Side chain replacements in a nanobody against acylphosphatase

The target is an acylphosphatase from Pasteurellaceae, a small enzyme that hydrolyses acyl phosphates. The site consists mostly of loops and their adjoining strands.

Target sequence: MLKKQFIVYGLVQGVGFRYFTWKTAMQIGVKGYVRNRDDGSVEVVAVGSTTQLAQLHTWLTQGPRTASVEQVIEQEYADSREFTDFSVRY

Starting nanobody (VHH): QGQLVESGGGLVQPGGSLRLSCADAGDIFTNTIHAWYRQAPGKERELVARIDSKGSTVYADFVKGRFTISRDNAKSTLYLQMNSLKPEDTAMYYCARLRKRPRGRAYWGQGTRVTVSA

Folding the sequences together gives this model.
Amino acid sequence: MLKKQFIVYGLVQGVGFRYFTWKTAMQIGVKGYVRNRDDGSVEVVAVGSTTQLAQLHTWLTQGPRTASVEQVIEQEYADSREFTDFSVRY
Amino acid sequence: QGQLVESGGGLVQPGGSLRLSCADAGDIFTNTIHAWYRQAPGKERELVARIDSKGSTVYADFVKGRFTISRDNAKSTLYLQMNSLKPEDTAMYYCARLRKRPRGRAYWGQGTRVTVSA
Repeated sequence: MLKKQFIVYGLVQGVGFRYFTWKTAMQIGVKGYVRNRDDGSVEVVAVGSTTQLAQLHTWLTQGPRTASVEQVIEQEYADSREFTDFSVRY
Repeated sequence: QGQLVESGGGLVQPGGSLRLSCADAGDIFTNTIHAWYRQAPGKERELVARIDSKGSTVYADFVKGRFTISRDNAKSTLYLQMNSLKPEDTAMYYCARLRKRPRGRAYWGQGTRVTVSA
């Protein structure tokens, strides 16, 4: 299992991004969280297989219809934190 | 780069109309997305409408044909025509700009208040 952090840039807040990320994460079967960052980006932390995380990355580059995604930065998530579900954080 | 300045808000009765304006001192619309957002007390900011450099528009579901976003490139001004206003539309309305070349950063105006009450 791998842990990844995704930072999603663009017009991505206030467009349902967190809800649809949560829905997509549940369908893929990854655990972690999604939240809005103060700089207007969205952070997604996910734990899953290489295949699951690639599926999530691909979806994040598109987002919901109302969003306009400019870039997704994928990085290793070094924190030892464990997750039992996928949650929306506020 | 540049400043976004909203105007045209005010107090209006249900069923009424307002036209919001946003002057974009940046004056460059190539590869730029402009949007209107709103924020009601106790709620998170939400997209109302956006328009890209080719004039393609996207509206939030709650708009239901009542609002029209438009842009006048000659005046460097973004508009939101708001018709059939409801009390639920009461909010601070913000203009936003995203340039695709500068990575990911949106620029925001200071907002203009719209109050819809009997």

Numbering is sequential along each chain, with no antibody scheme applied. All structures, and every judgment that binding rises, falls or holds, are computed rather than measured.

In the starting framework, binder Tyr37 and Leu47 hydrogen bond to the backbone of target Gln13 and Gly14, while binder Glu44 and Asp61 form salt bridges with target Arg18 and Arg65. CDR1 touches target Leu11, CDR2 meets the target loop from Arg65 to Ala67, and CDR3 reaches target Gly10, Leu11, Glu70 and Gln71. Each mutant is compared with its parent, the best design so far, and every replacement is in the binder.

The first mutant changes arginine 50 to asparagine, leucine 98 to valine and glycine 104 to tyrosine. What follows is impaired predicted binding. In the parent, Arg50 of CDR2 hydrogen bonds to the backbone of target Arg65, Thr66 and Ala67. In CDR3, Leu98 rests on target Gly10 and Leu11, and Gly104 has no stable contact. Shorter side chains at 50 and 98 may fall short of their partners, but the mutant cannot be placed reliably.

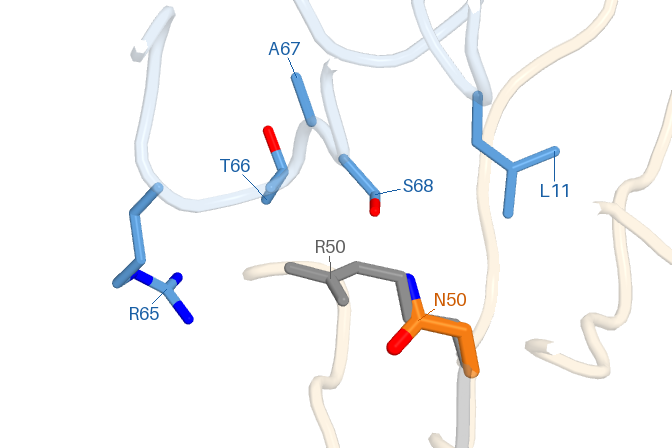
Arginine 50 to asparagine overlaid on the parent's pose, with the old side chain gray, the new one orange, and target Leu11 and Arg65 to Ser68 blue. Dashes in these pictures mark polar contacts in a single prediction; only those that persist from model to model count as bonds in the text.

When valine 58 to alanine is introduced into the parent, modelled binding is greatly weakened. Val58 in CDR2 sits against target Thr66, and the alanine mutant has no dependable placement. Losing two methyl groups probably leaves a gap in a small but important contact.

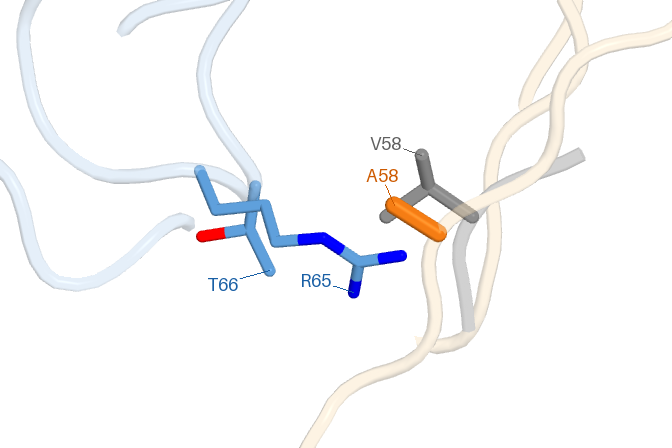
Valine 58 to alanine, with target Arg65 and Thr66.

Between the parent and a mutant carrying valine 58 to phenylalanine, leucine 98 to phenylalanine and lysine 100 to leucine, the better predicted binder is the parent, by far. A ring at 58 could crowd target Thr66, and leucine removes the CDR3 positive charge that lies against target Glu70. The new contacts are uncertain, and no single replacement can be blamed.

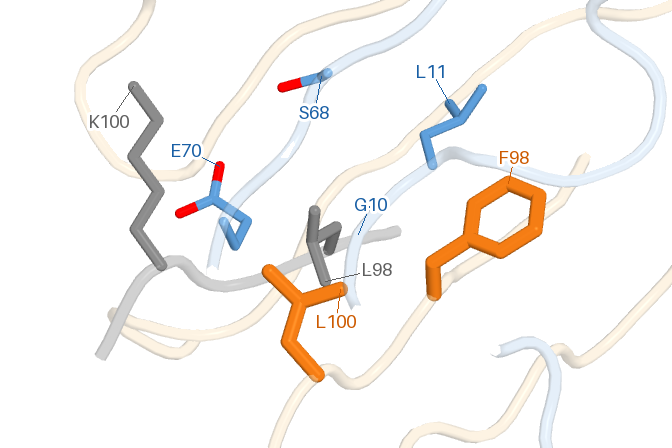
Leucine 98 to phenylalanine and lysine 100 to leucine, with target Gly10, Leu11 and Glu70.

Lysine 100 to leucine with arginine 103 to glycine gives a much worse predicted binder. The parent's Lys100 contacts target Glu70, and its Arg103 both touches and hydrogen bonds to target Gln71. No clear binding mode emerges without them, which suggests that this polar strand suits long, basic side chains.

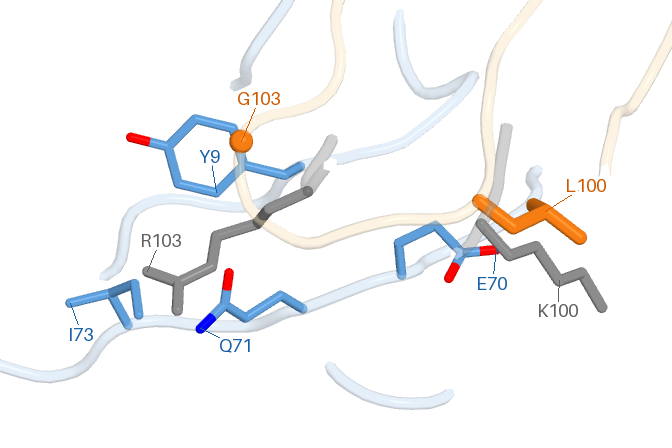
Arginine 103 to glycine and lysine 100 to leucine, with target Tyr9, Glu70 and Gln71.

With arginine 50 to leucine, tyrosine 59 to tryptophan and glycine 104 to methionine, the nanobody is expected to bind far less readily. The parent's Tyr59 in CDR2 only grazes target Arg65, and its Gly104 has no regular partner. Leucine cannot supply the side chain hydrogen bonds of Arg50, making it a plausible culprit, though the mutant's geometry is unresolved.

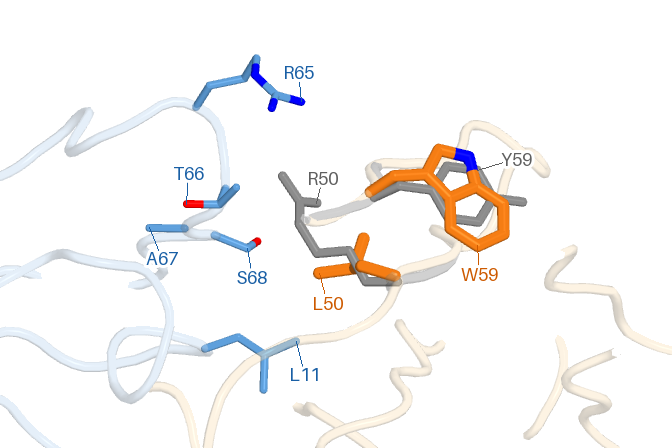
Arginine 50 to leucine and tyrosine 59 to tryptophan on the parent's pose, with target Arg65 to Ser68.

Introducing lysine 100 to glycine decreases computed affinity. The side chain that lies against target Glu70 is gone, and the model offers no trustworthy new contacts. Lost packing, lost charge attraction and a floppier CDR3 are all possible causes.

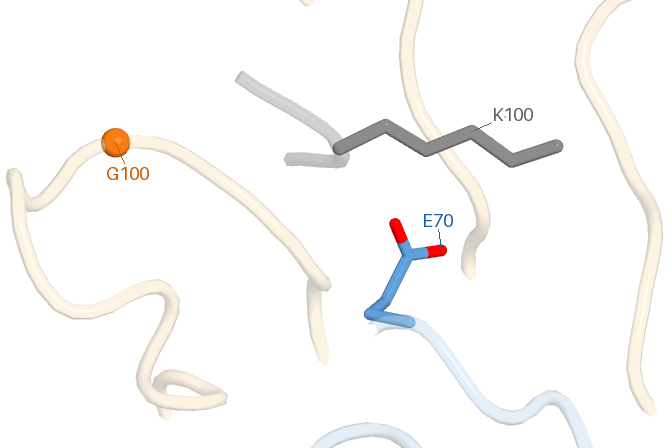
Lysine 100 to glycine on the parent's pose, with target Glu70.

The binder is next changed by valine 58 to histidine, and the predicted result is severe impairment. Valine's contact with target Thr66 gives way to an uncertain complex. Since both a smaller residue and a larger, more polar one fare badly, the position seems to need a compact hydrophobic fit.

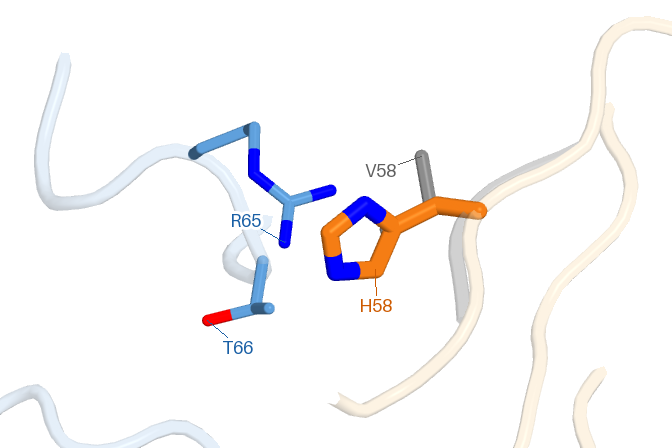
Valine 58 to histidine on the parent's pose, with target Arg65 and Thr66.

When valine 58 to phenylalanine, leucine 98 to isoleucine and arginine 103 to glycine enter the parent, computed binding is much weaker. These alter the contacts with target Thr66, Gly10, Leu11 and Gln71 at once, and the mutant finds no convincing position. Given its sensitivity, binder position 58 might explain the loss, so little can be concluded about isoleucine.

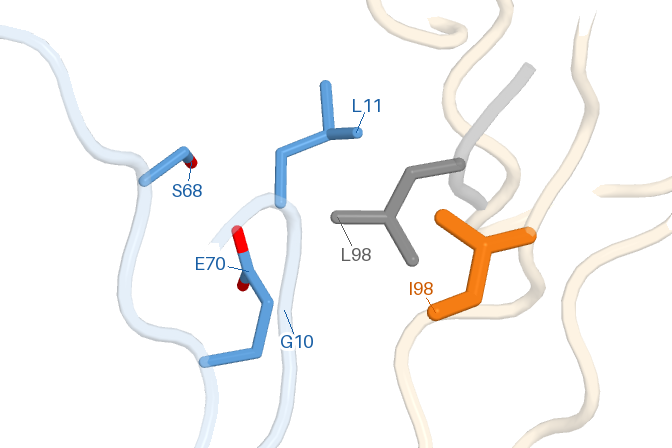
Leucine 98 to isoleucine, with target Gly10, Leu11, Ser68 and Glu70.

Of the parent and the leucine 98 to proline mutant, the parent is predicted to bind far better. Proline lacks leucine's reach toward target Gly10 and Leu11, and it restricts the backbone near the base of CDR3. Either could matter, but the modelled complex is too uncertain to say.

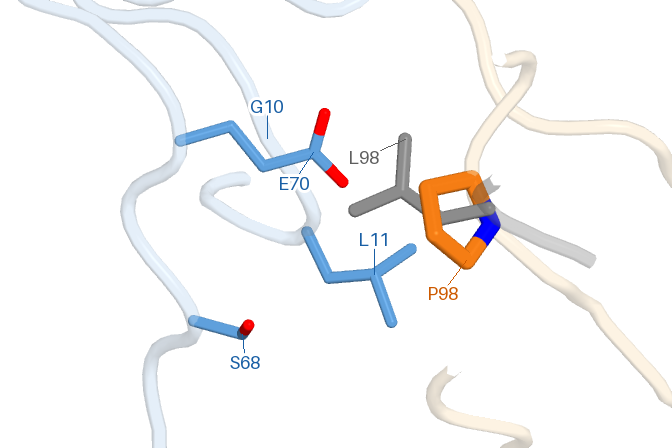
Leucine 98 to proline, with target Gly10, Leu11, Ser68 and Glu70.

Arginine 50 to lysine, tyrosine 59 to histidine and leucine 98 to phenylalanine together make a better predicted binder. Lys50 keeps the bonds to the backbone of target Thr66 and Ala67 and loses the one to Arg65, while adding packing against Thr66 and a bond to Ser68. His59 makes a backbone hydrogen bond to target Arg65, which tyrosine hardly reaches. Phe98 keeps target Gly10 and Leu11 and adds Glu70, as a broad ring might. The credit cannot be divided, and all three pass into the new parent.

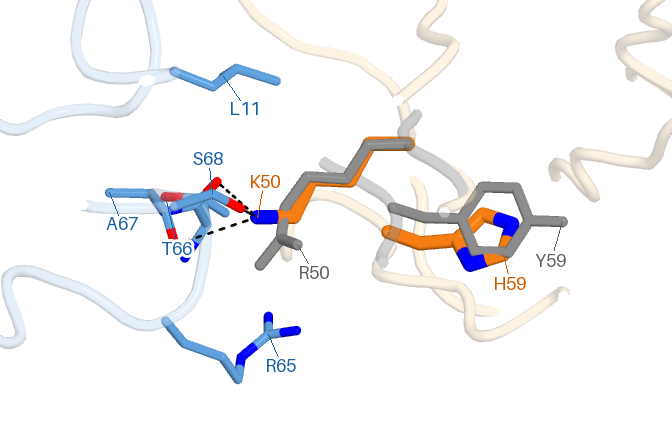
Arginine 50 to lysine and tyrosine 59 to histidine, with target Arg65 to Ser68.

Given lysine 50 to arginine and phenylalanine 98 to glycine, the nanobody is predicted to bind far less readily. Arginine can still donate hydrogen bonds to the target loop that lysine holds, whereas glycine offers nothing in place of the ring on target Leu11. That points toward position 98, although the mutant's contacts cannot be assigned.

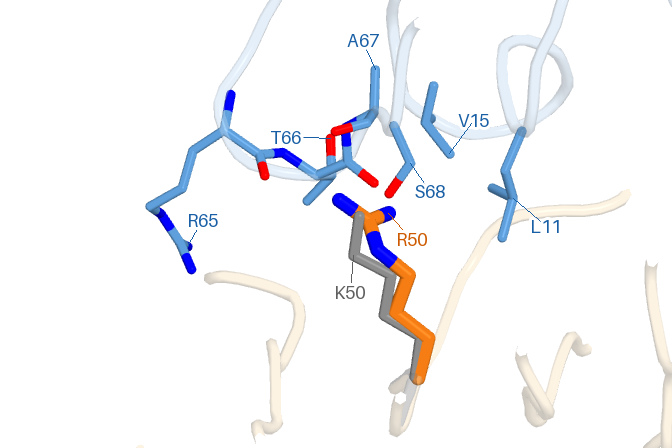
Lysine 50 to arginine on the parent's pose, with target Leu11, Val15 and Arg65 to Ser68.

Introducing lysine 50 to arginine alone greatly increases predicted affinity, and this mutant becomes the parent. Arg50 gives up lysine's bond to target Ser68 but again bonds to the backbone of Arg65, Thr66 and Ala67. Both it and binder Leu47 now lean on target Leu11. The longer, forked side chain probably spans the loop better. By comparison, glycine accounts for the preceding loss, and the earlier triple mutant apparently gains despite its lysine.

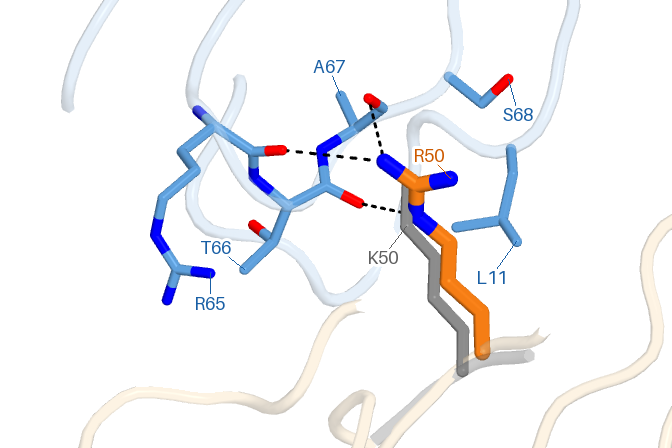
Lysine 50 to arginine, with target Leu11 and Arg65 to Ser68.

The binder is changed in CDR1 by isoleucine 28 to threonine and isoleucine 33 to leucine, and modelled binding is enhanced. Neither residue at 28 keeps a target contact. Ile33 only skims target Leu11 and Ser68, while Leu33 settles against Leu11, perhaps because it branches farther from the backbone. In CDR3, Arg101 gains packing on target Tyr9 and Glu70 as binder Arg103 leaves that tyrosine. Neither replacement is tested alone, and both are carried forward.

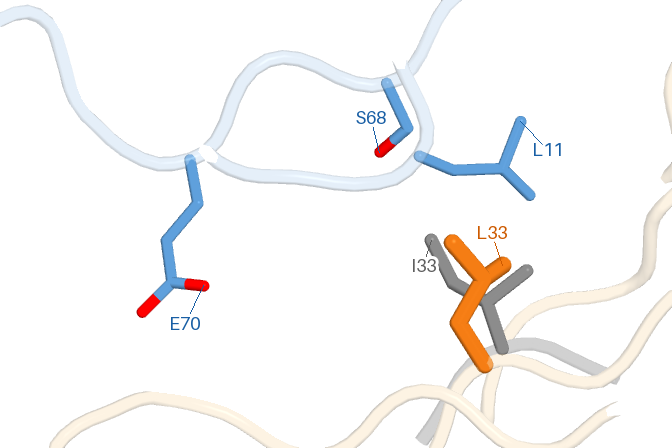
Isoleucine 33 to leucine, with target Leu11, Ser68 and Glu70.

When lysine 100 to glutamate and arginine 101 to methionine are introduced, predicted binding is sharply weakened. The parent's Arg101 lies against target Tyr9 and Glu70, with a backbone hydrogen bond to Glu70 and another bond to Gln71. Met101 merely brushes target Glu70, as does either residue at 100. New bonds from binder Arg103 to target Tyr9 and binder Gly104 to target Glu70 do not compensate. The lost arginine contacts and repulsion between the glutamates may both contribute.

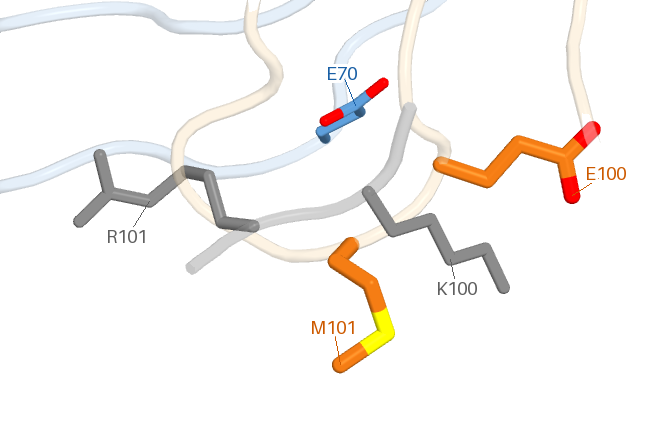
Arginine 101 to methionine and lysine 100 to glutamate near target Glu70, with the parent overlaid on the new pose.

Between the parent and the arginine 99 to tyrosine mutant, neither is clearly the better predicted binder, so the parent stays. Arg99 in CDR3 scarcely meets target Glu70, and tyrosine makes no lasting contact. Binder Arg103 regains target Tyr9 while binder Arg101 loses its packing on target Tyr9 and Glu70, suggesting that this packing can rearrange at little cost.

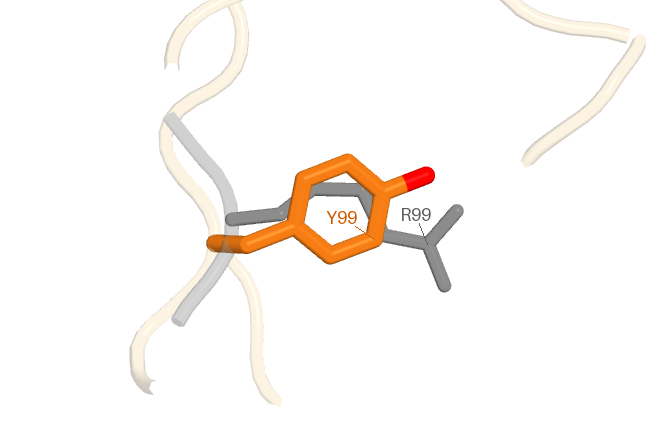
Arginine 99 to tyrosine, with no target residue near enough to draw.

Arginine 50 to tryptophan, valine 58 to leucine and phenylalanine 98 to leucine give a far worse predicted binder. Tryptophan is unlikely to reproduce arginine's backbone bonds, Leu58 changes the shape facing target Thr66, and Leu98 removes the ring from target Leu11. With no reliable complex, their shares of the loss remain unknown.

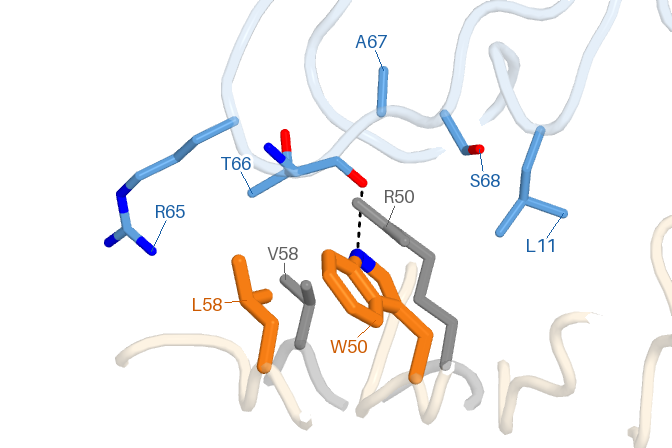
Arginine 50 to tryptophan and valine 58 to leucine, with target Leu11 and Arg65 to Ser68.

The best design overall carries isoleucine 28 to threonine, isoleucine 33 to leucine, tyrosine 59 to histidine and leucine 98 to phenylalanine. It is predicted to bind far better than the start, with a confidently modelled interface.

Its sequence: QGQLVESGGGLVQPGGSLRLSCADAGDTFTNTLHAWYRQAPGKERELVARIDSKGSTVHADFVKGRFTISRDNAKSTLYLQMNSLKPEDTAMYYCARFRKRPRGRAYWGQGTRVTVSA

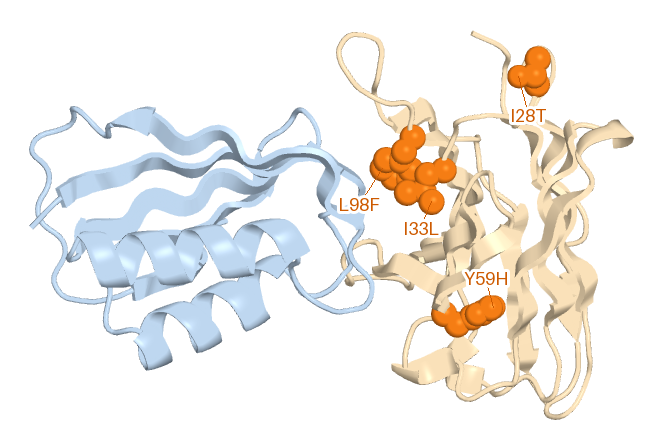
The final complex, with the target pale blue, the binder pale orange and side chains that differ from the start as orange spheres.

For the target loop around Thr66, the predictions favor binder Arg50 to bond with the backbone and compact Val58 to pack alongside. They favor binder His59 and Phe98 as a pair, and Leu33 in company with Thr28. Binder Leu33, Leu47, Arg50 and Phe98 then surround target Leu11. The target strand bearing Glu70 and Gln71 appears to prefer a basic CDR3, with Lys100 and Arg101, while binder position 99 tolerates tyrosine. Framework Tyr37, Glu44, Leu47 and Asp61 stay in the interface, but no mutant tests them.

The clearest things to avoid in the binder are alanine or histidine at 58, proline or glycine at 98, and glycine at 100. On the weaker evidence of combined replacements, the predictions also disfavor uncharged residues at 50, other bulky residues at 58, and stripping positive charge from 101 or 103.